The target is a bacterial shikimate kinase: MSRRPPAAPDPQADLGPSQGPIVLIGPMAAGKSHLAKYMARRYGYGYADSDSLIVQRHGQIPQLFEARGEDEFRRIEAETIAELLEDESLDDSILSLGGGAPMTASVKALLQHQMVAYLEIDERSVRRRLRRAGNRPMLKGDPVQRWRDLMAQRRDTYEALADIRLDASGNRPISRIAEDLHEEIQALRRQDAG

The starting antibody Fv, with heavy and light chains each numbered sequentially: VH: QVQLQQSGAELMKPGASVKISCKATGYFSSIDIIEWVKQRPGHGLEWIGEIDLGEGETNYNEKFKGKATFTADTSSNTAYMQLSSLTSEDSAVYYCARTNYLYGLTFDYWGQGTSVTVSS VL: DIKMTQSPSSMYASLGERVTITCKASQDFYSVVSWFQQKPGKSPKTLIYRASNLADGVPSRFSGSGSGQDYSLTISSLEYEDMGIYYCLQYSPELNTFGSGTKLEIK

Here is the predicted structure of the unmutated complex.
């Protein structure tokens, strides 16, 4: 099944290999999908989501996790991410990863060679967003406590991997976060070129 | 592969409401958007708005706020548009289309259209 | 307020002729502009996305170009099957705006 349109001419193709996908990491409820969609609409970036491709190939993630276990899921996830990072049609794309993906050693190694943006969010903002989205099926029990526990495990890794850090806390307009990301991408690409 | 199948033609009375469905079959993901477009006979295409199949987030053309309401059933990959308080100006063919952010594909598949006729 | 000014509104051209249709955007959209073909009684079909990328299954005689506010669709050598109405679309976070359309007929 084709997942690639014909390759787009990159308007900045003369900038060289540093034009690969920009990898977006961060916790659930940070708004990675919303930001990536905004980047695509406003600035013409492509957009890919590793979880979406896993679902396409293997079915829903909770069922996959239940049937095959976490180790096999993480192997499938890492293979999927590696494929997406090698896909030249995703140059100048935002590649969104699942929140746990950067914890896997092989994924960390792949990310050392990519521009990585970490979308941060504080607990107060998460609490507000989870109230608004109260029917999200992947959050069980006390969803804020679950989020907090995951962040305690993951924050250091997100921060260590990030070339760009963005704050989605509060009511910051998505347009401002997107502008900051776009400017940081351009700045880092100019450094590599020059 | 990906197909968008819309509900059948509707003959409606002024003042009534109608609900049009758009069922996606084939590959769809939580990042896909269903776009809604109006085309009156002899006229061009007019964007009504969109709904995110994953999170249900909606975005409406201001002209259609209060006229159109979008919903979605993510378990069946079906989007719905309800048109309220129908008038003759609402007589048109209504299309759904998909926007898939994977590789930046906008309006890449279109439904067959649903004709709505509002009679006097 | 976002507008797409499409021209011409209609045209006649001969088989084999080079045809160009233009759209002018009211502001810079970073080339997030698409082109569609609609044949009578049919749904629109996507030809070009992100200004210059050819959609799957679209003949190579179609091409898109432009940046900033000015965009064009070109058919390098017109064929009979190319008759129809062509639309541009500006795609943005707030509003998607179609051009008014260009009816292409063959002499």
């Amino acid at each position: 099944m084709s997942r690639r349109p014909p390759a787009a001419p990159d308007p900045q193709a003369d900038l060289g290999p540093s034009q690969g996908p920009i990898v977006l990491i961060g916790p659930m409820a940070a708004g990675k999908s919303h930001l990536a969609k905004y980047m695509a609409r406003r600035y013409g970036y492509g957009y890919a989501d590793s979880d979406s491709l896993i679902v396409q190939r293997h079915g829903q993630i909770p069922q996959l996790f239940e049937a095959r276990g976490e180790d096999e899921f993480r192997r499938i996830e890492a293979e999927t991410i590696a494929e997406l990072l090698e896909d030249e049609s995703l140059d100048d794309s935002i590649l969104s990863l699942g929140g746990g993906a950067p914890m896997t050693a092989s994924v960390k190694a792949l990310l050392q060679h990519q521009m990585v943006a970490y979308l941060e969010i504080d607990e107060r903002s998460v609490r507000r967003r989870l109230r608004r989205a109260g029917n999200r099926p992947m959050l069980k029990g006390d969803p804020v406590q679950r989020w907090r526990d995951l962040m305690a495990q993951r924050r250091d890794t997100y921060e260590a991997l990030a070339d760009i850090r963005l704050d989605a806390s509060g009511n910051r307009p998505i347009s401002r976060i997107a502008e900051d990301l776009h400017e940081e991408i351009q700045a880092l690409r100019r450094q590599d070129a020059g | 592969q990906v197909q968008l199948q819309q509900s059948g033609a509707e003959l409606m009375k002024p003042g009534a409401s109608v609900k049009i469905s758009c069922k996606a079959t084939g590959y769809f993901s939580s990042i896909d958007i269903i776009e809604w477009v109006k085309q009156r006979p002899g006229h061009g295409l007019e964007w009504i708005g969109e709904i995110d199949l994953g999170e249900g987030e909606t975005n409406y053309n201001e002209k259609f706020k209060g006229k159109a309401t979008f919903t979605a059933d993510t378990s069946s990959n079906t989007a719905y548009m309800q048109l309220s308080s129908l008038t003759s100006e609402d007589s048109a063919v209504y299309y759904c289309a998909r926007t898939n952010y994977l590789y930046g594909l906008t309006f890449d598949y279109w439904g067959q259209g649903t004709s709505v006729t509002v009679s006097s | 307020d976002i507008k797409m000014t499409q021209s011409p509104s209609s045209m006649y051209a001969s088989l084999g002729e080079r045809v160009t249709i233009t759209c002018k955007a009211s502001q810079d959209f970073y080339s997030v502009v698409s082109w569609f073909q609609q044949k009578p009684g049919k749904s629109p079909k996507t030809l070009i996305y992100r200004a210059s990328n050819l959609a799957d299954g679209v003949p190579s005689r179609f091409s898109g170009s432009g940046s900033g506010q000015d965009y064009s669709l070109t058919i390098s050598s017109l064929e009979y099957e190319d008759m129809g109405i062509y639309y541009c679309l500006q795609y943005s976070p707030e509003l998607n705006t179609f051009g008014s359309g260009t009816k292409l007929e063959i002499k």

All structures and binding outcomes here are predictions from modeled interfaces, not measurements.

## Design 1

After heavy T99L, predicted affinity is higher. In CDR-H3, Thr99 has no steady target contact, whereas leucine just reaches target Arg41. The pose shifts and heavy Leu105 settles against target Ala40 and Arg41, so the benefit may be indirect. This becomes the parent sequence, the basis for further edits.

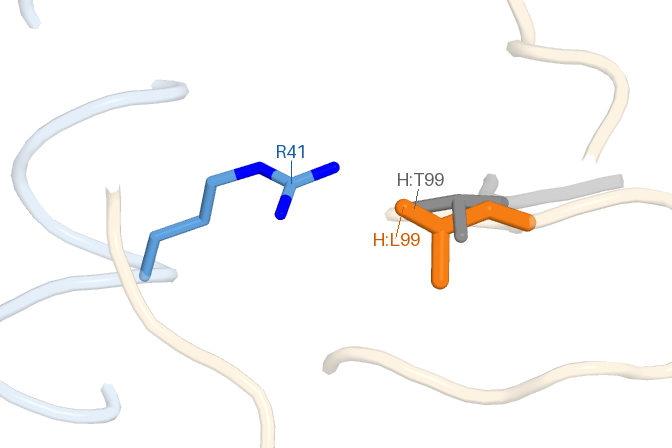
Heavy T99L beside target Arg41, with the old side chain gray, the new one orange and target residues blue. Here and below, any dashes link polar atoms that lie close in one sampled model; the text goes by what most predictions agree on, which may be fewer bonds.

## Design 2

After heavy I33L + Y101N, the binder is expected to bind more loosely. No reliable pose emerges. Ile33 only grazes target Arg41, but Tyr101 hydrogen-bonds to it and lies against target Lys37, Ala40 and Tyr47. Losing that broad ring is the likelier cause.

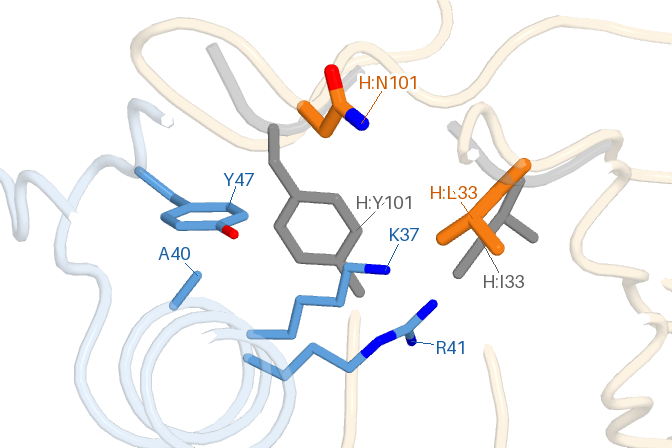
Heavy I33L + Y101N overlaid on the parent pose, near target Lys37, Ala40, Arg41 and Tyr47.

## Design 3

Heavy F28L + D52E + L99R greatly weakens predicted binding. The pose is uncertain, leaving only inferences: arginine at 99 could repel target Arg41, and the longer glutamate could misplace Asp52's salt bridge to target Lys37. Phe28 has little contact to lose.

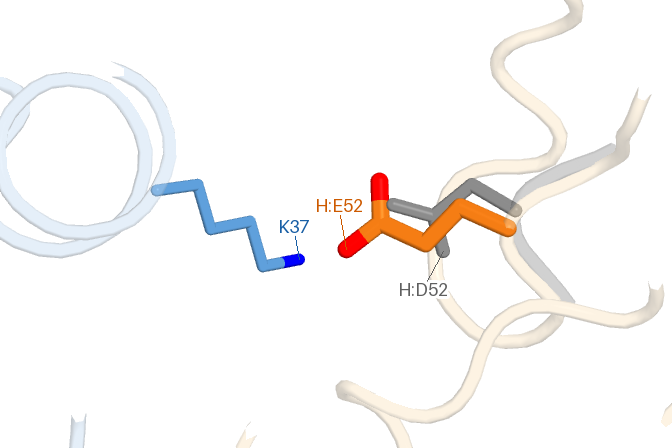
Heavy D52E overlaid on the parent pose, near target Lys37.

## Design 4

Against the parent sequence, light Y91D + P93D loses heavily on predicted affinity. In the parent's CDR-L3, Tyr91 brushes target Arg41 and Pro93 rests on target Tyr38 and Arg42. Acids might seem suited to these arginines, but no dependable pose results, perhaps because packing and loop shape matter more.

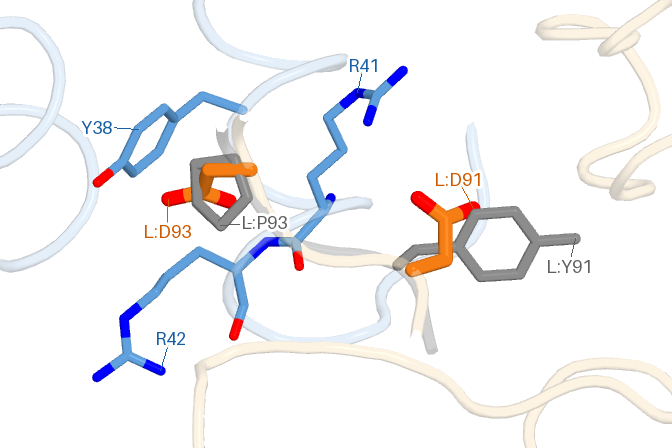
Light Y91D + P93D overlaid on the parent pose, near target Tyr38, Arg41 and Arg42.

## Design 5

After heavy F28I + L105P, predicted affinity is much higher. Position 28 gives up faint contacts, and Pro105 keeps target Ala40 while leaving Arg41. In the shifted pose, heavy Leu102 gains packing on target Leu90 and a backbone hydrogen bond to Ser93, while heavy Tyr103 bonds to target Ser89. Proline may hold CDR-H3 in a favorable shape. Both edits are kept.

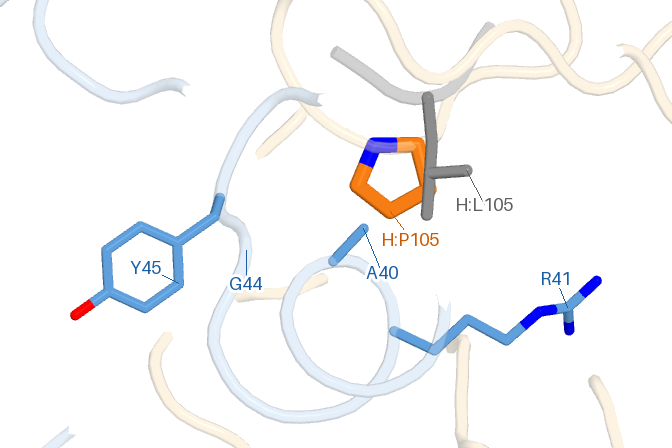
Heavy L105P near target Ala40, Arg41, Gly44 and Tyr45.

## Design 6

After light F29G + R50P, the binder is expected to bind about as before. Gly29 replaces a glancing contact with a backbone hydrogen bond to target Arg42. Pro50 loses Arg50's contact with target Gly44, which light Val32 picks up. These changes may cancel, and the parent sequence stays.

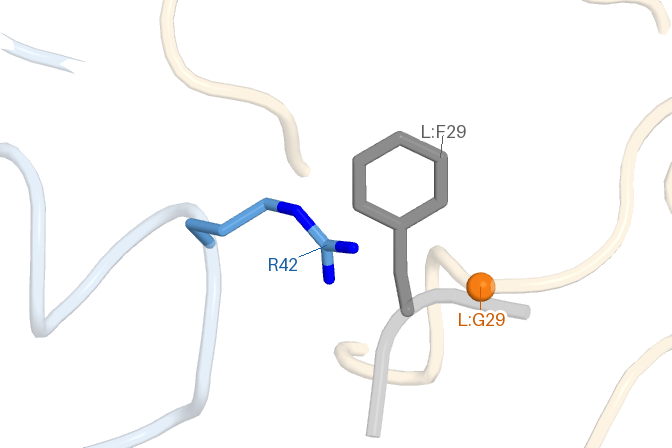
Light F29G beside target Arg42.

## Design 7

Heavy L102G + light N96F weakens predicted binding. Gly102 forms a backbone hydrogen bond with target Tyr47 but gives up leucine's packing on target Ala48 and Leu90. Phe96 trades a hydrogen bond to target Arg41 for packing. The lost hydrophobic side chain at 102 is a plausible cause, though neither edit is isolated.

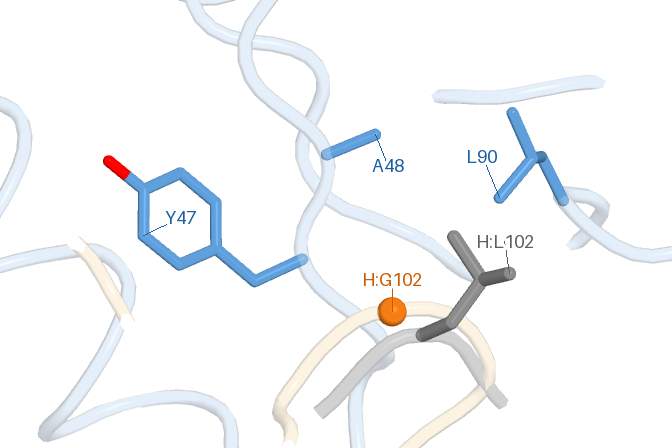
Heavy L102G near target Tyr47, Ala48 and Leu90.

## Design 8

Against the parent sequence, heavy Y101E + light Y91F loses badly on predicted affinity. Phe91 skims target Arg41 just as tyrosine does. Glu101 still touches target Lys37 and Tyr47 but loses Ala40 and the hydrogen bonds to Arg41 and Tyr47. As in design 2, this suggests the ring matters, and a negative charge appears no substitute.

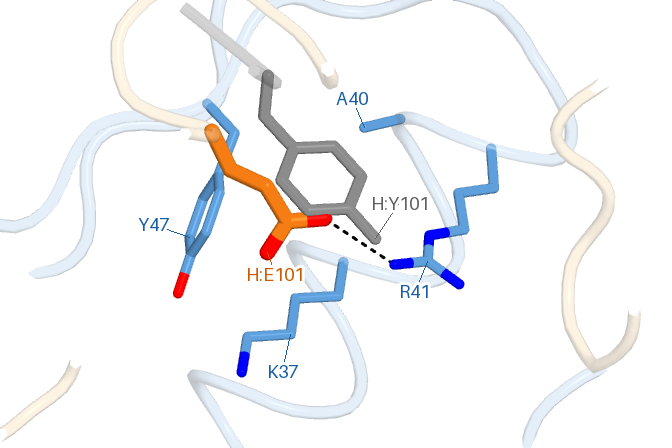
Heavy Y101E near target Lys37, Ala40, Arg41 and Tyr47.

## Design 9

After heavy S29N + P105L, predicted affinity is much lower. Asn29 makes only marginal contacts, like serine. Leu105 regains target Arg41, but the contacts that heavy Leu102 and Tyr103 gained in design 5 disappear. This reversal supports the idea that proline positions its neighbors.

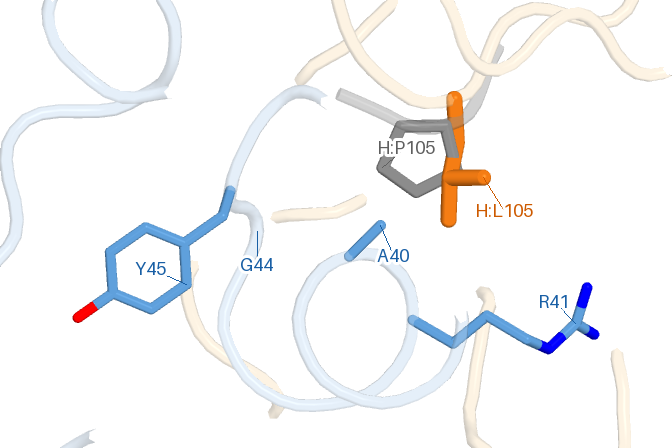
Heavy P105L near target Ala40, Arg41, Gly44 and Tyr45.

## Design 10

After light Y91L + N96M, the binder is expected to bind tighter. Leu91 gains a backbone hydrogen bond to target Arg41, while Met96 gives up asparagine's bond to it. The pose shifts: heavy Tyr103 takes over the backbone bond to target Tyr47 from heavy Tyr101 and engages target Asp87. That rearrangement may outweigh the loss of heavy Asp52's salt bridge to target Lys37. Both edits carry forward.

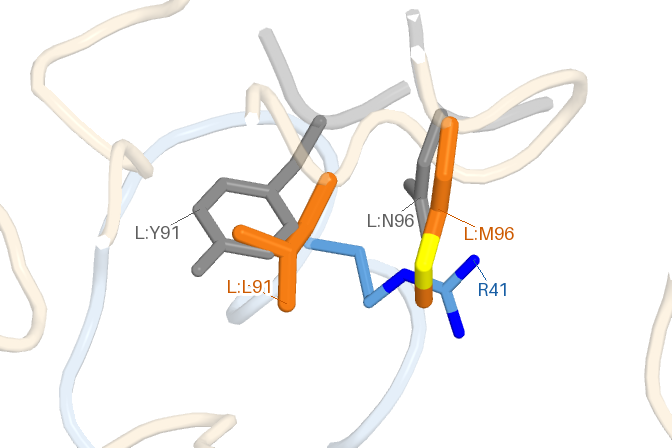
Light Y91L + N96M beside target Arg41.

## Design 11

Heavy D52Q + Y103H + light N53P weakens predicted binding. Gln52 gains a hydrogen bond to target Lys37, and position 53 remains out of contact. His103 holds target Ser89 but loses tyrosine's contacts with target Tyr47, Asp87 and Leu90. The smaller ring probably cannot span this patch.

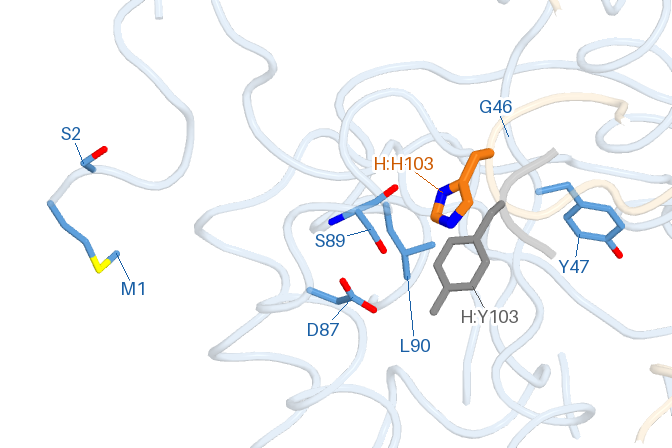
Heavy Y103H near target Tyr47, Asp87, Ser89 and Leu90.

## Design 12

Against the parent sequence, heavy L102F + Y103V + light P93D loses on predicted affinity. Phe102 extends beyond target Ala48 to Leu84 and Leu90. However, Val103 retains only target Ser89, and Asp93 keeps target Tyr38 while losing Arg41 and Arg42. Those losses could mask any benefit from phenylalanine.

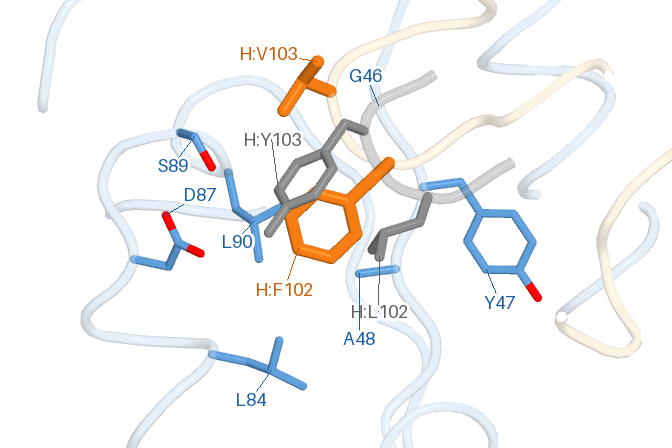
Heavy L102F + Y103V near target Tyr47, Ala48, Leu84, Asp87, Ser89 and Leu90.

## Design 13

After heavy G54Y + G104Y + light N53I, predicted affinity is higher. Where Gly104 hardly touches the target, tyrosine lies against target Tyr45 and Gly46 and makes a backbone hydrogen bond to Arg3. Ile53 newly reaches target Pro5, while position 54 still makes no steady contact. Heavy Tyr103 and light Tyr49 also engage the target's N-terminal segment, and this wider footprint may explain the gain. All three edits join the parent sequence.

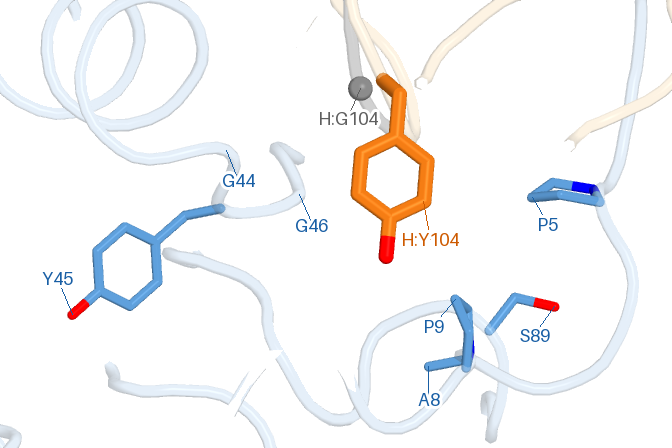
Heavy G104Y near target Pro5, Tyr45 and Gly46.

## Design 14

After heavy L102I + light P93F, the binder is expected to bind far more loosely. Ile102 loses leucine's packing on target Met1 and Ala48 and its backbone bond to Arg3, perhaps because branching near the backbone fits poorly. Phe93 keeps target Arg42 and bonds to Arg41 through its backbone, but loses Tyr38. Heavy Tyr101's bond to target Arg41 also breaks. Either edit could be responsible.

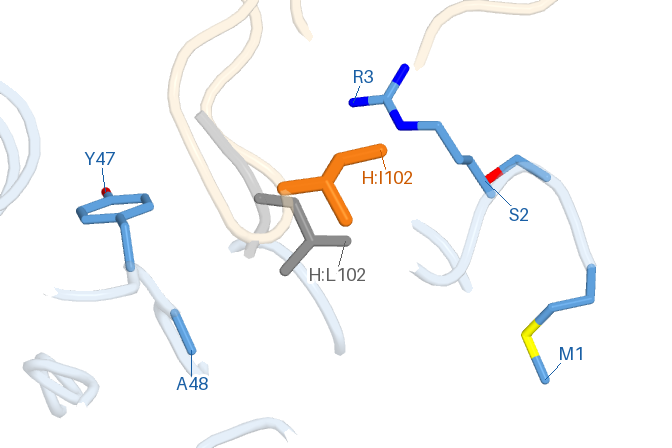
Heavy L102I near target Met1, Arg3, Tyr47 and Ala48.

## Design 15

Heavy T106K has essentially no effect on predicted binding. Lysine loses threonine's contact with target Arg3, and heavy residues 102 to 104 also lose contacts with it. The tie suggests that Arg3 contributes little, and the edit is not kept.

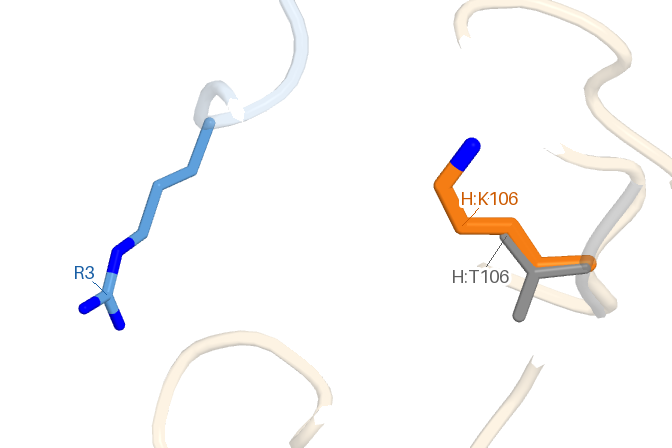
Heavy T106K near target Arg3.

## What the predictions favor

Design 13 is the best overall, with a confidently modeled interface and much higher predicted affinity than the start. It carries heavy F28I + G54Y + T99L + G104Y + L105P and light N53I + Y91L + N96M.

Its sequence is: VH: QVQLQQSGAELMKPGASVKISCKATGYISSIDIIEWVKQRPGHGLEWIGEIDLYEGETNYNEKFKGKATFTADTSSNTAYMQLSSLTSEDSAVYYCARLNYLYYPTFDYWGQGTSVTVSS VL: DIKMTQSPSSMYASLGERVTITCKASQDFYSVVSWFQQKPGKSPKTLIYRASILADGVPSRFSGSGSGQDYSLTISSLEYEDMGIYYCLQLSPELMTFGSGTKLEIK

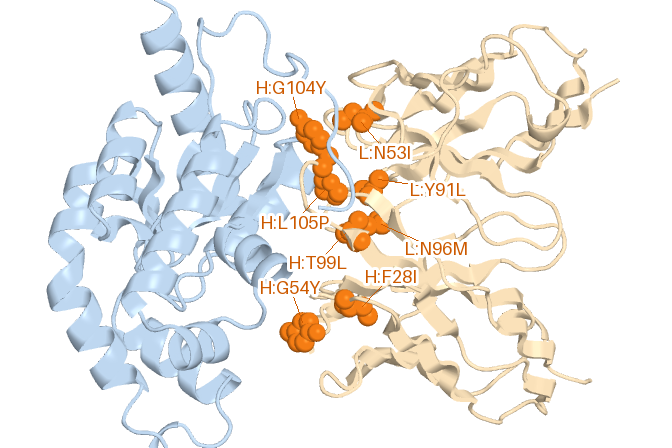
The final complex, with the target pale blue, the binder pale orange and side chains that differ from the start as orange spheres.

The predictions favor surrounding target Arg41, with a salt bridge from heavy Glu50, hydrogen bonds from heavy Tyr101 and the light 91 and 92 backbones, and nonpolar packing from heavy Leu99 and Pro105. Light Pro93 suits the adjoining target Tyr38 and Arg42.

CDR-H3 carries much of the interface. It appears to need tyrosine at 101 for target Lys37, Ala40 and Tyr47, leucine at 102 for target Ala48, and tyrosine at 103 for target Asp87, Ser89 and Leu90, with proline at 105 shaping the loop. Heavy Tyr104 and light Ile53 add useful-looking packing on target Tyr45 and Pro5, respectively.

Most edits come in groups, so individual preferences remain inferences. The predictions argue against shrinking heavy Tyr101 or Tyr103, putting glycine or isoleucine at heavy 102, replacing either proline, and adding charge at heavy 99 or 101 or light 91 or 93, even when it is opposite to that of the nearby target arginines.